Q: What chemical problem does this site on a putative DNA binding protein from Streptococcus pose for a nanobody?

A: Its loops mix bulky, oily side chains, notably tryptophans, with acidic ones. A binder has to cover the hydrophobic surfaces while accommodating carboxylates that need water or polar partners.

Q: Here is the target: MYQVIKMYGDWEPWWFLDGWTDDIVAQKRFATFESAASYYEKEWQKGCRHYSCYDSHQDFLAAFWNQEDERWCEECNEYLQQYHSLLLLKDGKPLPRQWHRKSLIKKNSQTPPKSCQMKD

And here is the starting nanobody: EVQLVESGGGLVQPGGSLTLSCAASGFTISSYQMAWYRQAPGKKRELVAYIASTGRAEYMKSVKGRFTISRDNAKNSVYLQMNSLRAEDTAVYYCAAIRRRYREYYWGQGTLVTVSS

In silico complex, binder last:
Amino acid sequence: MYQVIKMYGDWEPWWFLDGWTDDIVAQKRFATFESAASYYEKEWQKGCRHYSCYDSHQDFLAAFWNQEDERWCEECNEYLQQYHSLLLLKDGKPLPRQWHRKSLIKKNSQTPPKSCQMKD
Amino acid sequence: EVQLVESGGGLVQPGGSLTLSCAASGFTISSYQMAWYRQAPGKKRELVAYIASTGRAEYMKSVKGRFTISRDNAKNSVYLQMNSLRAEDTAVYYCAAIRRRYREYYWGQGTLVTVSS
Repeated sequence: MYQVIKMYGDWEPWWFLDGWTDDIVAQKRFATFESAASYYEKEWQKGCRHYSCYDSHQDFLAAFWNQEDERWCEECNEYLQQYHSLLLLKDGKPLPRQWHRKSLIKKNSQTPPKSCQMKD
Repeated sequence: EVQLVESGGGLVQPGGSLTLSCAASGFTISSYQMAWYRQAPGKKRELVAYIASTGRAEYMKSVKGRFTISRDNAKNSVYLQMNSLRAEDTAVYYCAAIRRRYREYYWGQGTLVTVSS
């Protein structure tokens, strides 16, 4: 069972901090990797167009954000950067190395991104 | 009084190693997720390494394979072993204790690491 998950919260998706599932805002389940990866790619391209900053890894974990999107953290006494994240998981876990796609590697933390396209 | 005290920072040449320590007092770390952050001049604070209460560790991409976070709940301490240091690792390093669902975020005062030839 494959899941494509969207999160919104204080950290990028690859940390998997205790309680990370509390940040899930949407998810879809797929029977096959191919259908999950196709859906992930569509959402990934939307993220690259919609947000000015991103950090995307080859293991189907990506964070998208705008620098001005911050929340007040009462317990920290500071503003925290908010991240919109996209994940493809198999049975709740990151994909093993043989499934990784190098074309997903992209990073832009400071300038508006160009149009994002996966290259096969 | 809750306190996190970092130590072990200093000046080191590229390719060198340092071990950072973080001693907690006023609370026990056993139920906390522990982390190391760093902040270079003019940059935002960034999460470097994380260790869950269970011992599961995660790292930022640029330090994975070079840095190792560990915890010793009996000594109420957390460590960051930093190997193969690079100039870009220069920063003030902060220890943090986090229980997000209880809205607890504690920070140390930081220890400076300078990697320079």

How should I read the results?

A: All structures and effects on binding are computed estimates, untested by experiment. Each round makes a swap in the nanobody and compares it with the parent sequence, the best design so far. Numbering runs sequentially along each chain and follows no antibody scheme.

Q: The first round is Y105L in CDR3, where the tyrosine rests against target W11, E75 and C76. Does it undermine what the parent sequence does well?

A: No, it is predicted to keep pace, and the parent sequence stays. Leucine touches target L80 and forms a backbone hydrogen bond with C76. Binder R100 gains contact with target G19, while binder R103 leaves target E75. The gains and losses may cancel.

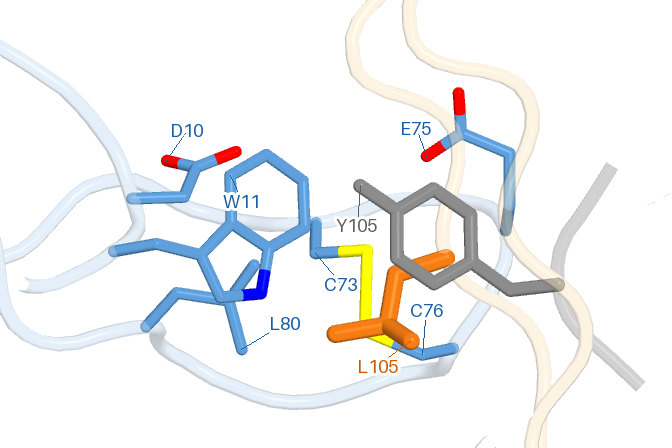
Binder swap Y105L, with the old side chain gray, the new one orange, and target residues including W11, E75, C76 and L80 blue. In every panel, a dashed line is a polar contact in that particular model; the description keeps to bonds found in a majority of the models.

Q: In CDR2, binder Y50 lies against target W15 and L17 and hydrogen bonds to the backbone and side chain of D18. Is Y50I harmful or helpful?

A: Harmful, by prediction, so tyrosine stays. The variant has no reliable modelled placement. Isoleucine cannot replace the tyrosine's hydrogen bonds, which may contribute.

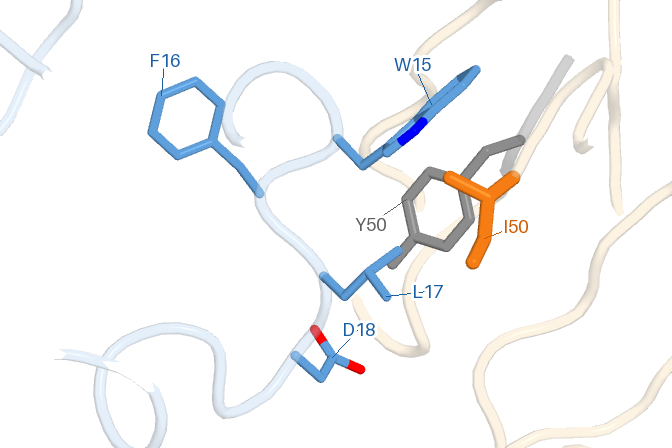
Binder swap Y50I beside target W15, F16, L17 and D18.

Q: Y50T replaces that same tyrosine at target W15, L17 and D18. What is the predicted binding consequence?

A: Improvement, and Y50T enters the parent sequence. Threonine keeps the contacts with target W15 and L17 without bonding to D18, and binder Q33 now reaches target L17. Those hydrogen bonds therefore seem dispensable. A small, partly polar side chain may suit this border between oily and acidic residues better than isoleucine does.

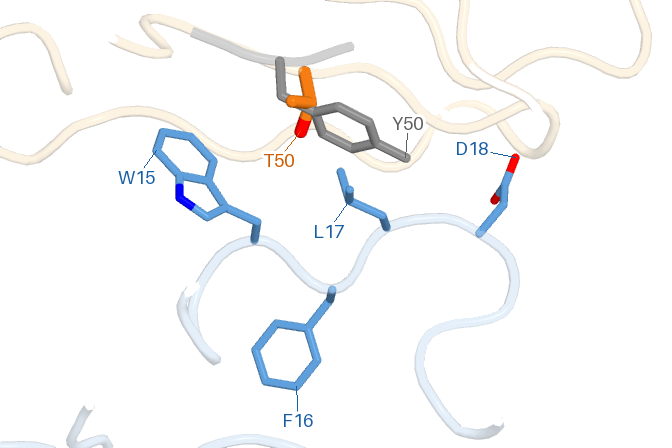
Binder swap Y50T beside target W15, F16, L17 and D18.

Q: Binder I98 in CDR3 only grazes target W11. Does I98E undermine the parent sequence?

A: Yes, predicted binding falls sharply, and the swap is dropped. No dependable arrangement of the complex emerges. A plausible cause is the cost of putting a carboxylate beside a tryptophan on an already acidic surface.

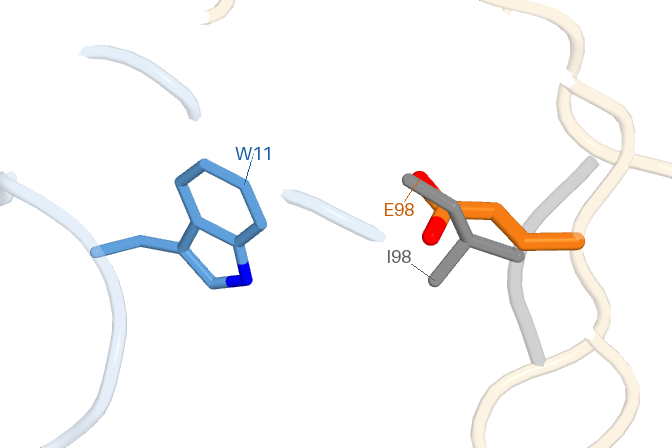
Binder swap I98E beside target W11.

Q: Binder Q33 in CDR1 touches target L17 and D18 and hydrogen bonds to the D18 backbone. Does Q33E help or harm the complex?

A: It is predicted to harm it, so glutamine stays. Glutamate keeps the backbone bond and the contact with target L17, but brings its negative charge close to D18. Binder R56 also loses target F16. Since the side chain's shape hardly changes, repulsion is the likely reason.

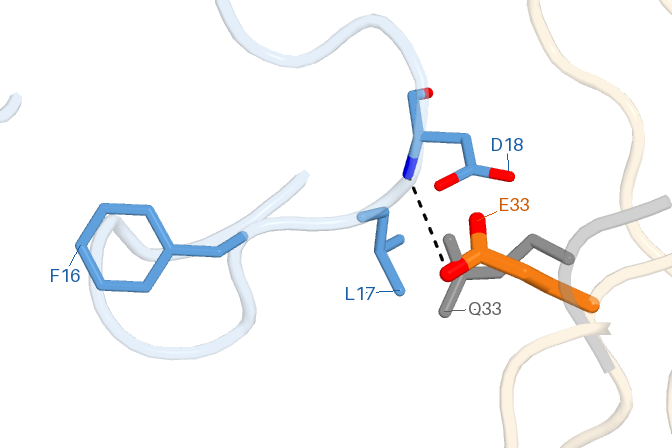
Binder swap Q33E beside target F16, L17 and D18.

Q: Y105K replaces the binder tyrosine lying against target W11, E75 and C76. What word describes the effect on binding?

A: Decline, and the predicted drop is large, so tyrosine remains. The nanobody cannot be placed with confidence. Lysine might seem a match for target E75, but given that leucine is tolerated, this spot probably prefers a hydrophobic group.

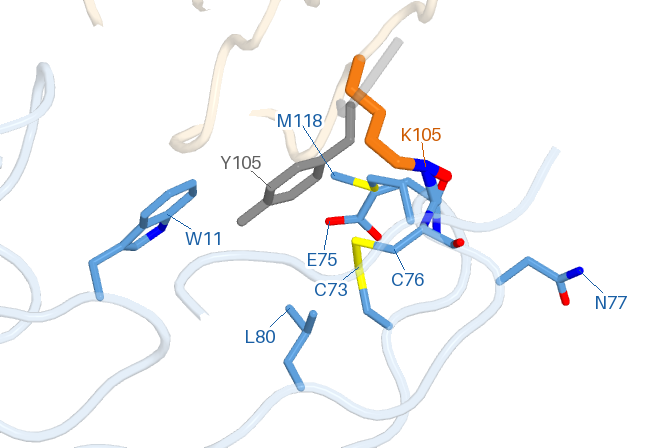
Binder swap Y105K with target residues including W11, E75, C76 and L80.

Q: Binder T50 sits against target W15 and L17. Does T50F undermine that fit?

A: Yes, severely in the predictions, and threonine is kept. There is no trustworthy structure to inspect. Phenylalanine restores a ring without the original tyrosine's hydroxyl, so, as with isoleucine, a lack of polarity may matter.

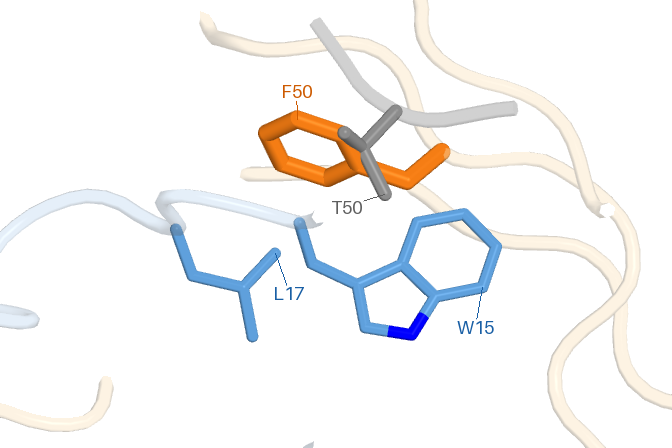
Binder swap T50F beside target W15 and L17.

Q: Binder R103 in CDR3 touches target E75 but lies near the positive charge of target R71. Is R103D harmful or helpful?

A: Very harmful to modelled binding, so arginine stays. The binding geometry becomes uncertain. Reversing the charge should relieve repulsion from target R71, but the acidic surroundings may count for more.

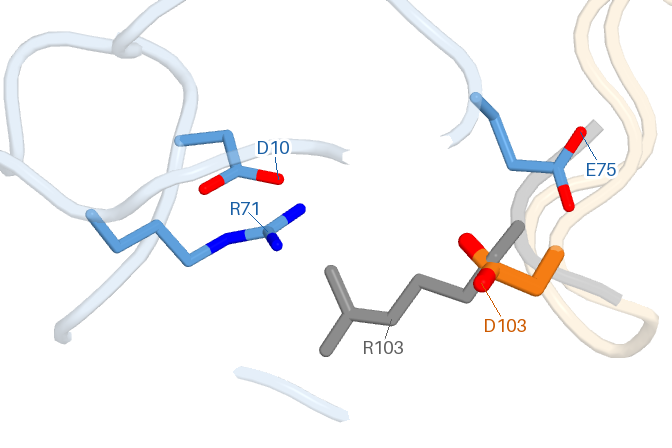
Binder swap R103D beside target D10, R71 and E75.

Q: Q33S shortens the binder glutamine that contacts target L17 and D18 and bonds to the D18 backbone. What is the predicted consequence?

A: Improvement, and Q33S joins Y50T in the parent sequence. Serine keeps the backbone bond and the contact with target L17, and adds a hydrogen bond to the D18 side chain. Its hydroxyl probably gives that carboxylate a partner where glutamate offers repulsion. The gain comes even though binder R103 loses contact with target E75.

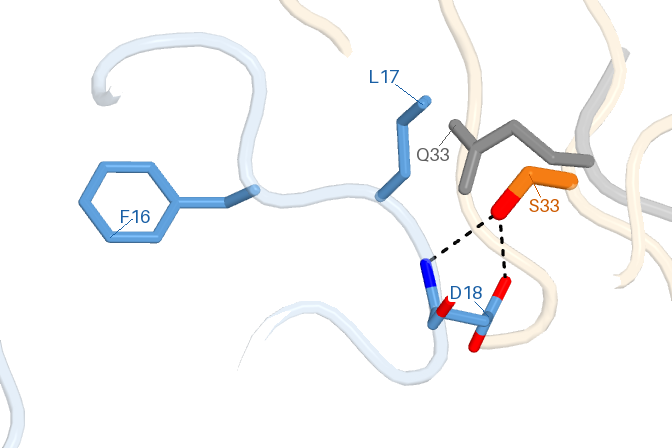
Binder swap Q33S beside target F16, L17 and D18.

Q: T50L puts leucine in place of the binder threonine touching target W15 and L17. Does it undermine the updated parent sequence?

A: Yes, it is predicted to bind far worse and is discarded. Like isoleucine and phenylalanine, leucine yields no convincing placement. Size alone cannot explain this, because the larger tyrosine gives a defined interface. The hydroxyl shared by tyrosine and threonine may matter, although threonine shows no hydrogen bond to the target.

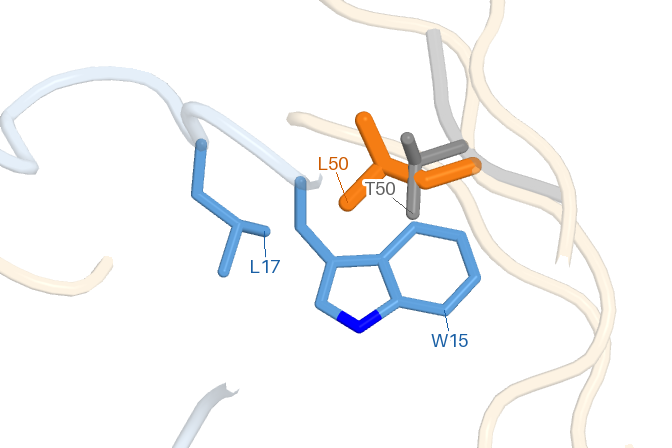
Binder swap T50L beside target W15 and L17.

Q: Binder E58 in CDR2 leans on target W15. Is E58Y helpful or harmful?

A: Strongly harmful, the predictions say, so glutamate remains. Yet tyrosine touches both target W15 and F16, binder R100 gains target L17 and W20, and binder R45 reaches target M118. These contacts do not explain the decline, and they show that touching more of the target need not improve a design.

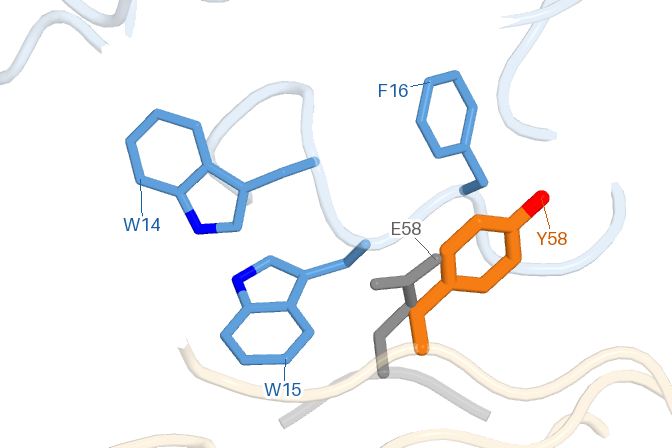
Binder swap E58Y beside target W14, W15 and F16.

Q: Also in CDR2, binder R56 lies against target F16. How would you sum up R56P?

A: Decline, as modelled, and arginine is retained. Proline makes no lasting contact with the target, though binder R100 picks up target W20. Losing the long side chain against target F16 probably costs something, and proline may also constrain the loop.

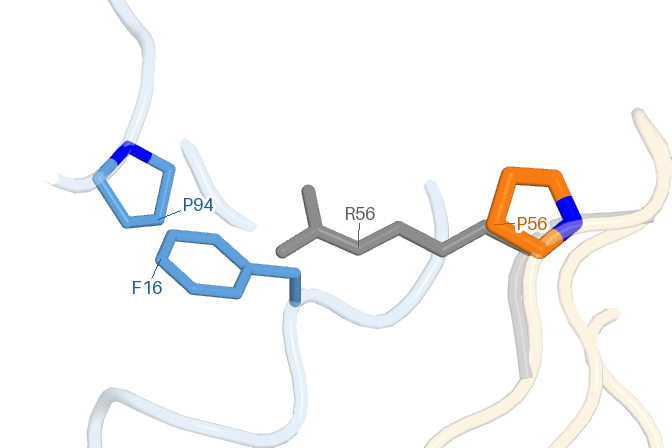
Binder swap R56P beside target F16 and P94.

Q: In the current parent sequence, binder I98 rests against target W11. Does I98A undermine that?

A: Yes, expected binding weakens, so isoleucine stays. Alanine has no consistent contact with the target, and its methyl group is probably too short to reach the tryptophan.

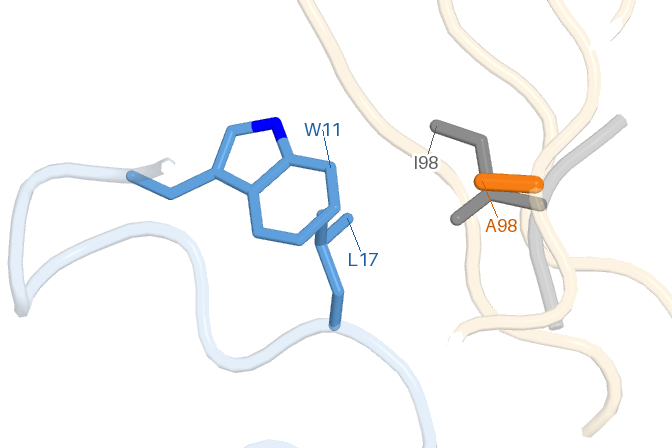
Binder swap I98A beside target W11 and L17.

Q: I98L exchanges that isoleucine against target W11 for its isomer. Harmful or helpful?

A: Harmful in the predictions, and isoleucine stays again. Leucine touches target W11 and L17, but the salt bridge from binder R101 to target D22 disappears. The different branching may nudge CDR3, which suggests that shape matters here as well as hydrophobicity.

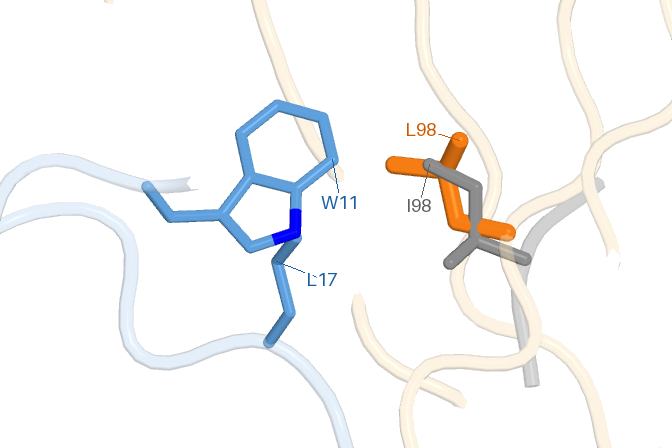
Binder swap I98L beside target W11 and L17.

Q: Binder Y59 in CDR2 makes only glancing contact with target W15. What is the binding consequence of Y59W?

A: None, or very little by prediction, and the parent sequence is unchanged. The new tryptophan also just brushes target W15, so the position seems too peripheral for a larger ring to matter.

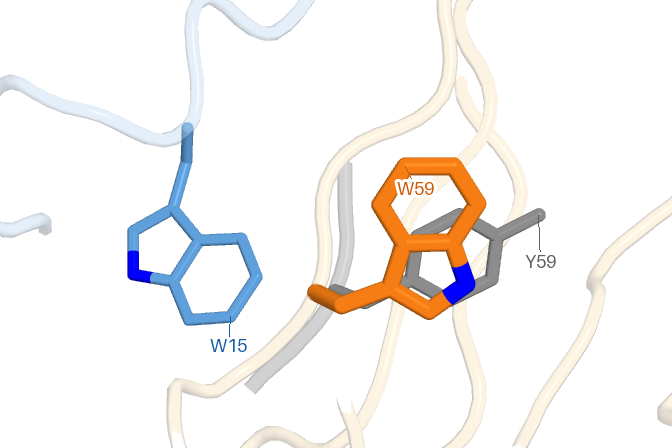
Binder swap Y59W beside target W15.

Q: Binder Y105 now hydrogen bonds to target D10 and contacts W11, C73, E75 and C76. Does Y105F undermine what it does there?

A: No, it builds on it, improving predicted binding, and Y105F is carried forward. Phenylalanine gives up target D10 and C73, keeps W11, E75 and C76, and adds L80. Binder R100 also gains a hydrogen bond to the backbone of target G19. The ring may settle better without its hydroxyl, combining most of tyrosine's packing with the contact that leucine makes to target L80.

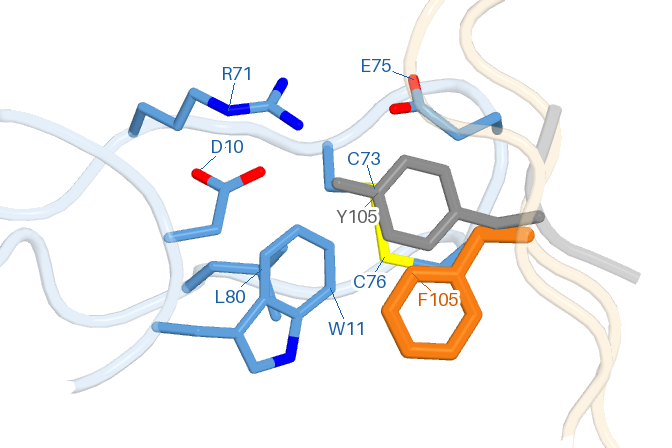
Binder swap Y105F with target residues including D10, W11, E75, C76 and L80.

Q: In this parent sequence, binder R103 is still near target R71 but no longer touches E75. Is R103D harmful or helpful in this setting?

A: Harmful again in the modelling, so it is not adopted. Aspartate sits close to the like charge of target E75. Binder R100 loses its bond to target G19 and binder R101 its salt bridge to target D22, although binder K44 gains target P113. The swap seems to trade one repulsion for another that unsettles CDR3.

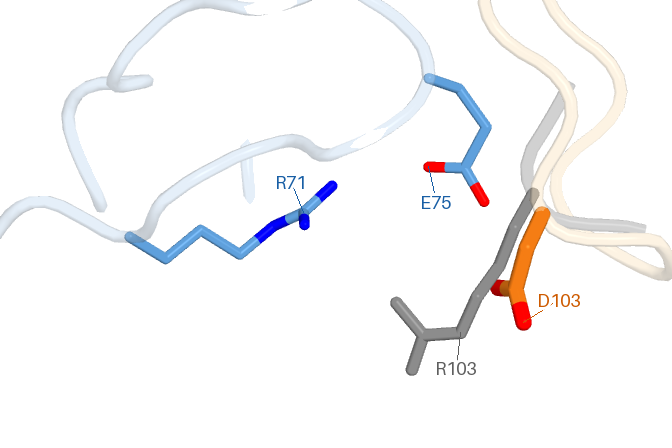
Binder swap R103D beside target R71 and E75.

Q: Binder Y32 in CDR1 lightly brushes target D18. What is your word for Y32R?

A: Decline, a steep one in predicted binding, and tyrosine stays. Arginine still only skims target D18, while the nanobody shifts position. Binder R100 loses its bond to target G19, and binder F105 loses target E75. The tyrosine may support the shape of the binding loops despite making little direct contact.

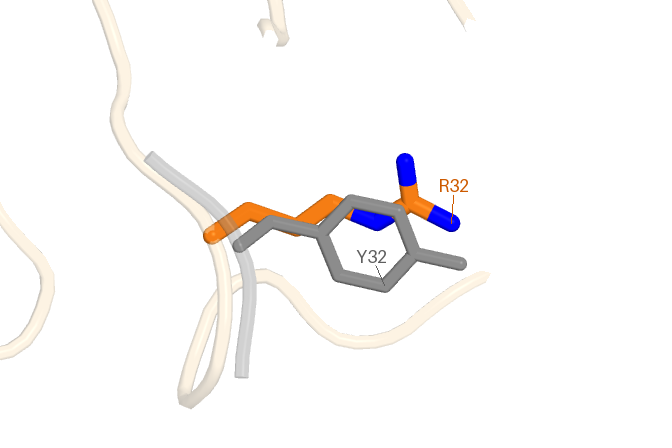
Binder swap Y32R, with no target residue close enough to be drawn.

Q: Which design comes out best overall?

A: The one carrying Q33S, Y50T and Y105F. It is predicted to bind far better than the starting nanobody, with moderate confidence in the modelled interface. Its sequence is: EVQLVESGGGLVQPGGSLTLSCAASGFTISSYSMAWYRQAPGKKRELVATIASTGRAEYMKSVKGRFTISRDNAKNSVYLQMNSLRAEDTAVYYCAAIRRRYREFYWGQGTLVTVSS

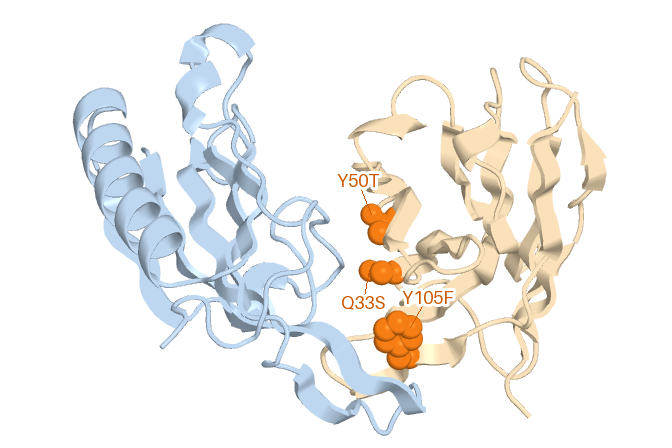
The whole final complex, with the target pale blue, the binder pale orange, and the side chains changed by Q33S, Y50T and Y105F as orange spheres.

Q: What does this target want from a binder?

A: The predictions favor well-fitted hydrophobic side chains around target W11, with isoleucine at binder position 98 and phenylalanine at 105. Along target W15, L17 and D18, they favor small residues bearing a hydroxyl: serine at binder position 33 to bond with the aspartate, and threonine at 50 to meet the oily side chains.

They also favor keeping binder R56 against target F16 and binder E58 against target W15. Binder R100 and R101 form salt bridges to target D23 and D22 respectively, and binder Y37, R45, L47 and S53 add further contacts, though no swap probes any of these six positions.

The predictions argue against acidic residues at binder positions 33, 98 and 103, lysine at 105, and purely hydrophobic side chains at 50. They likewise disfavor shortening or rebranching binder I98, and placing proline at 56, tyrosine at 58 or arginine at 32. Overall, they favor snug cover for the target's tryptophans and polar partners for its acids, with no assumption that extra bulk or extra positive charge will help.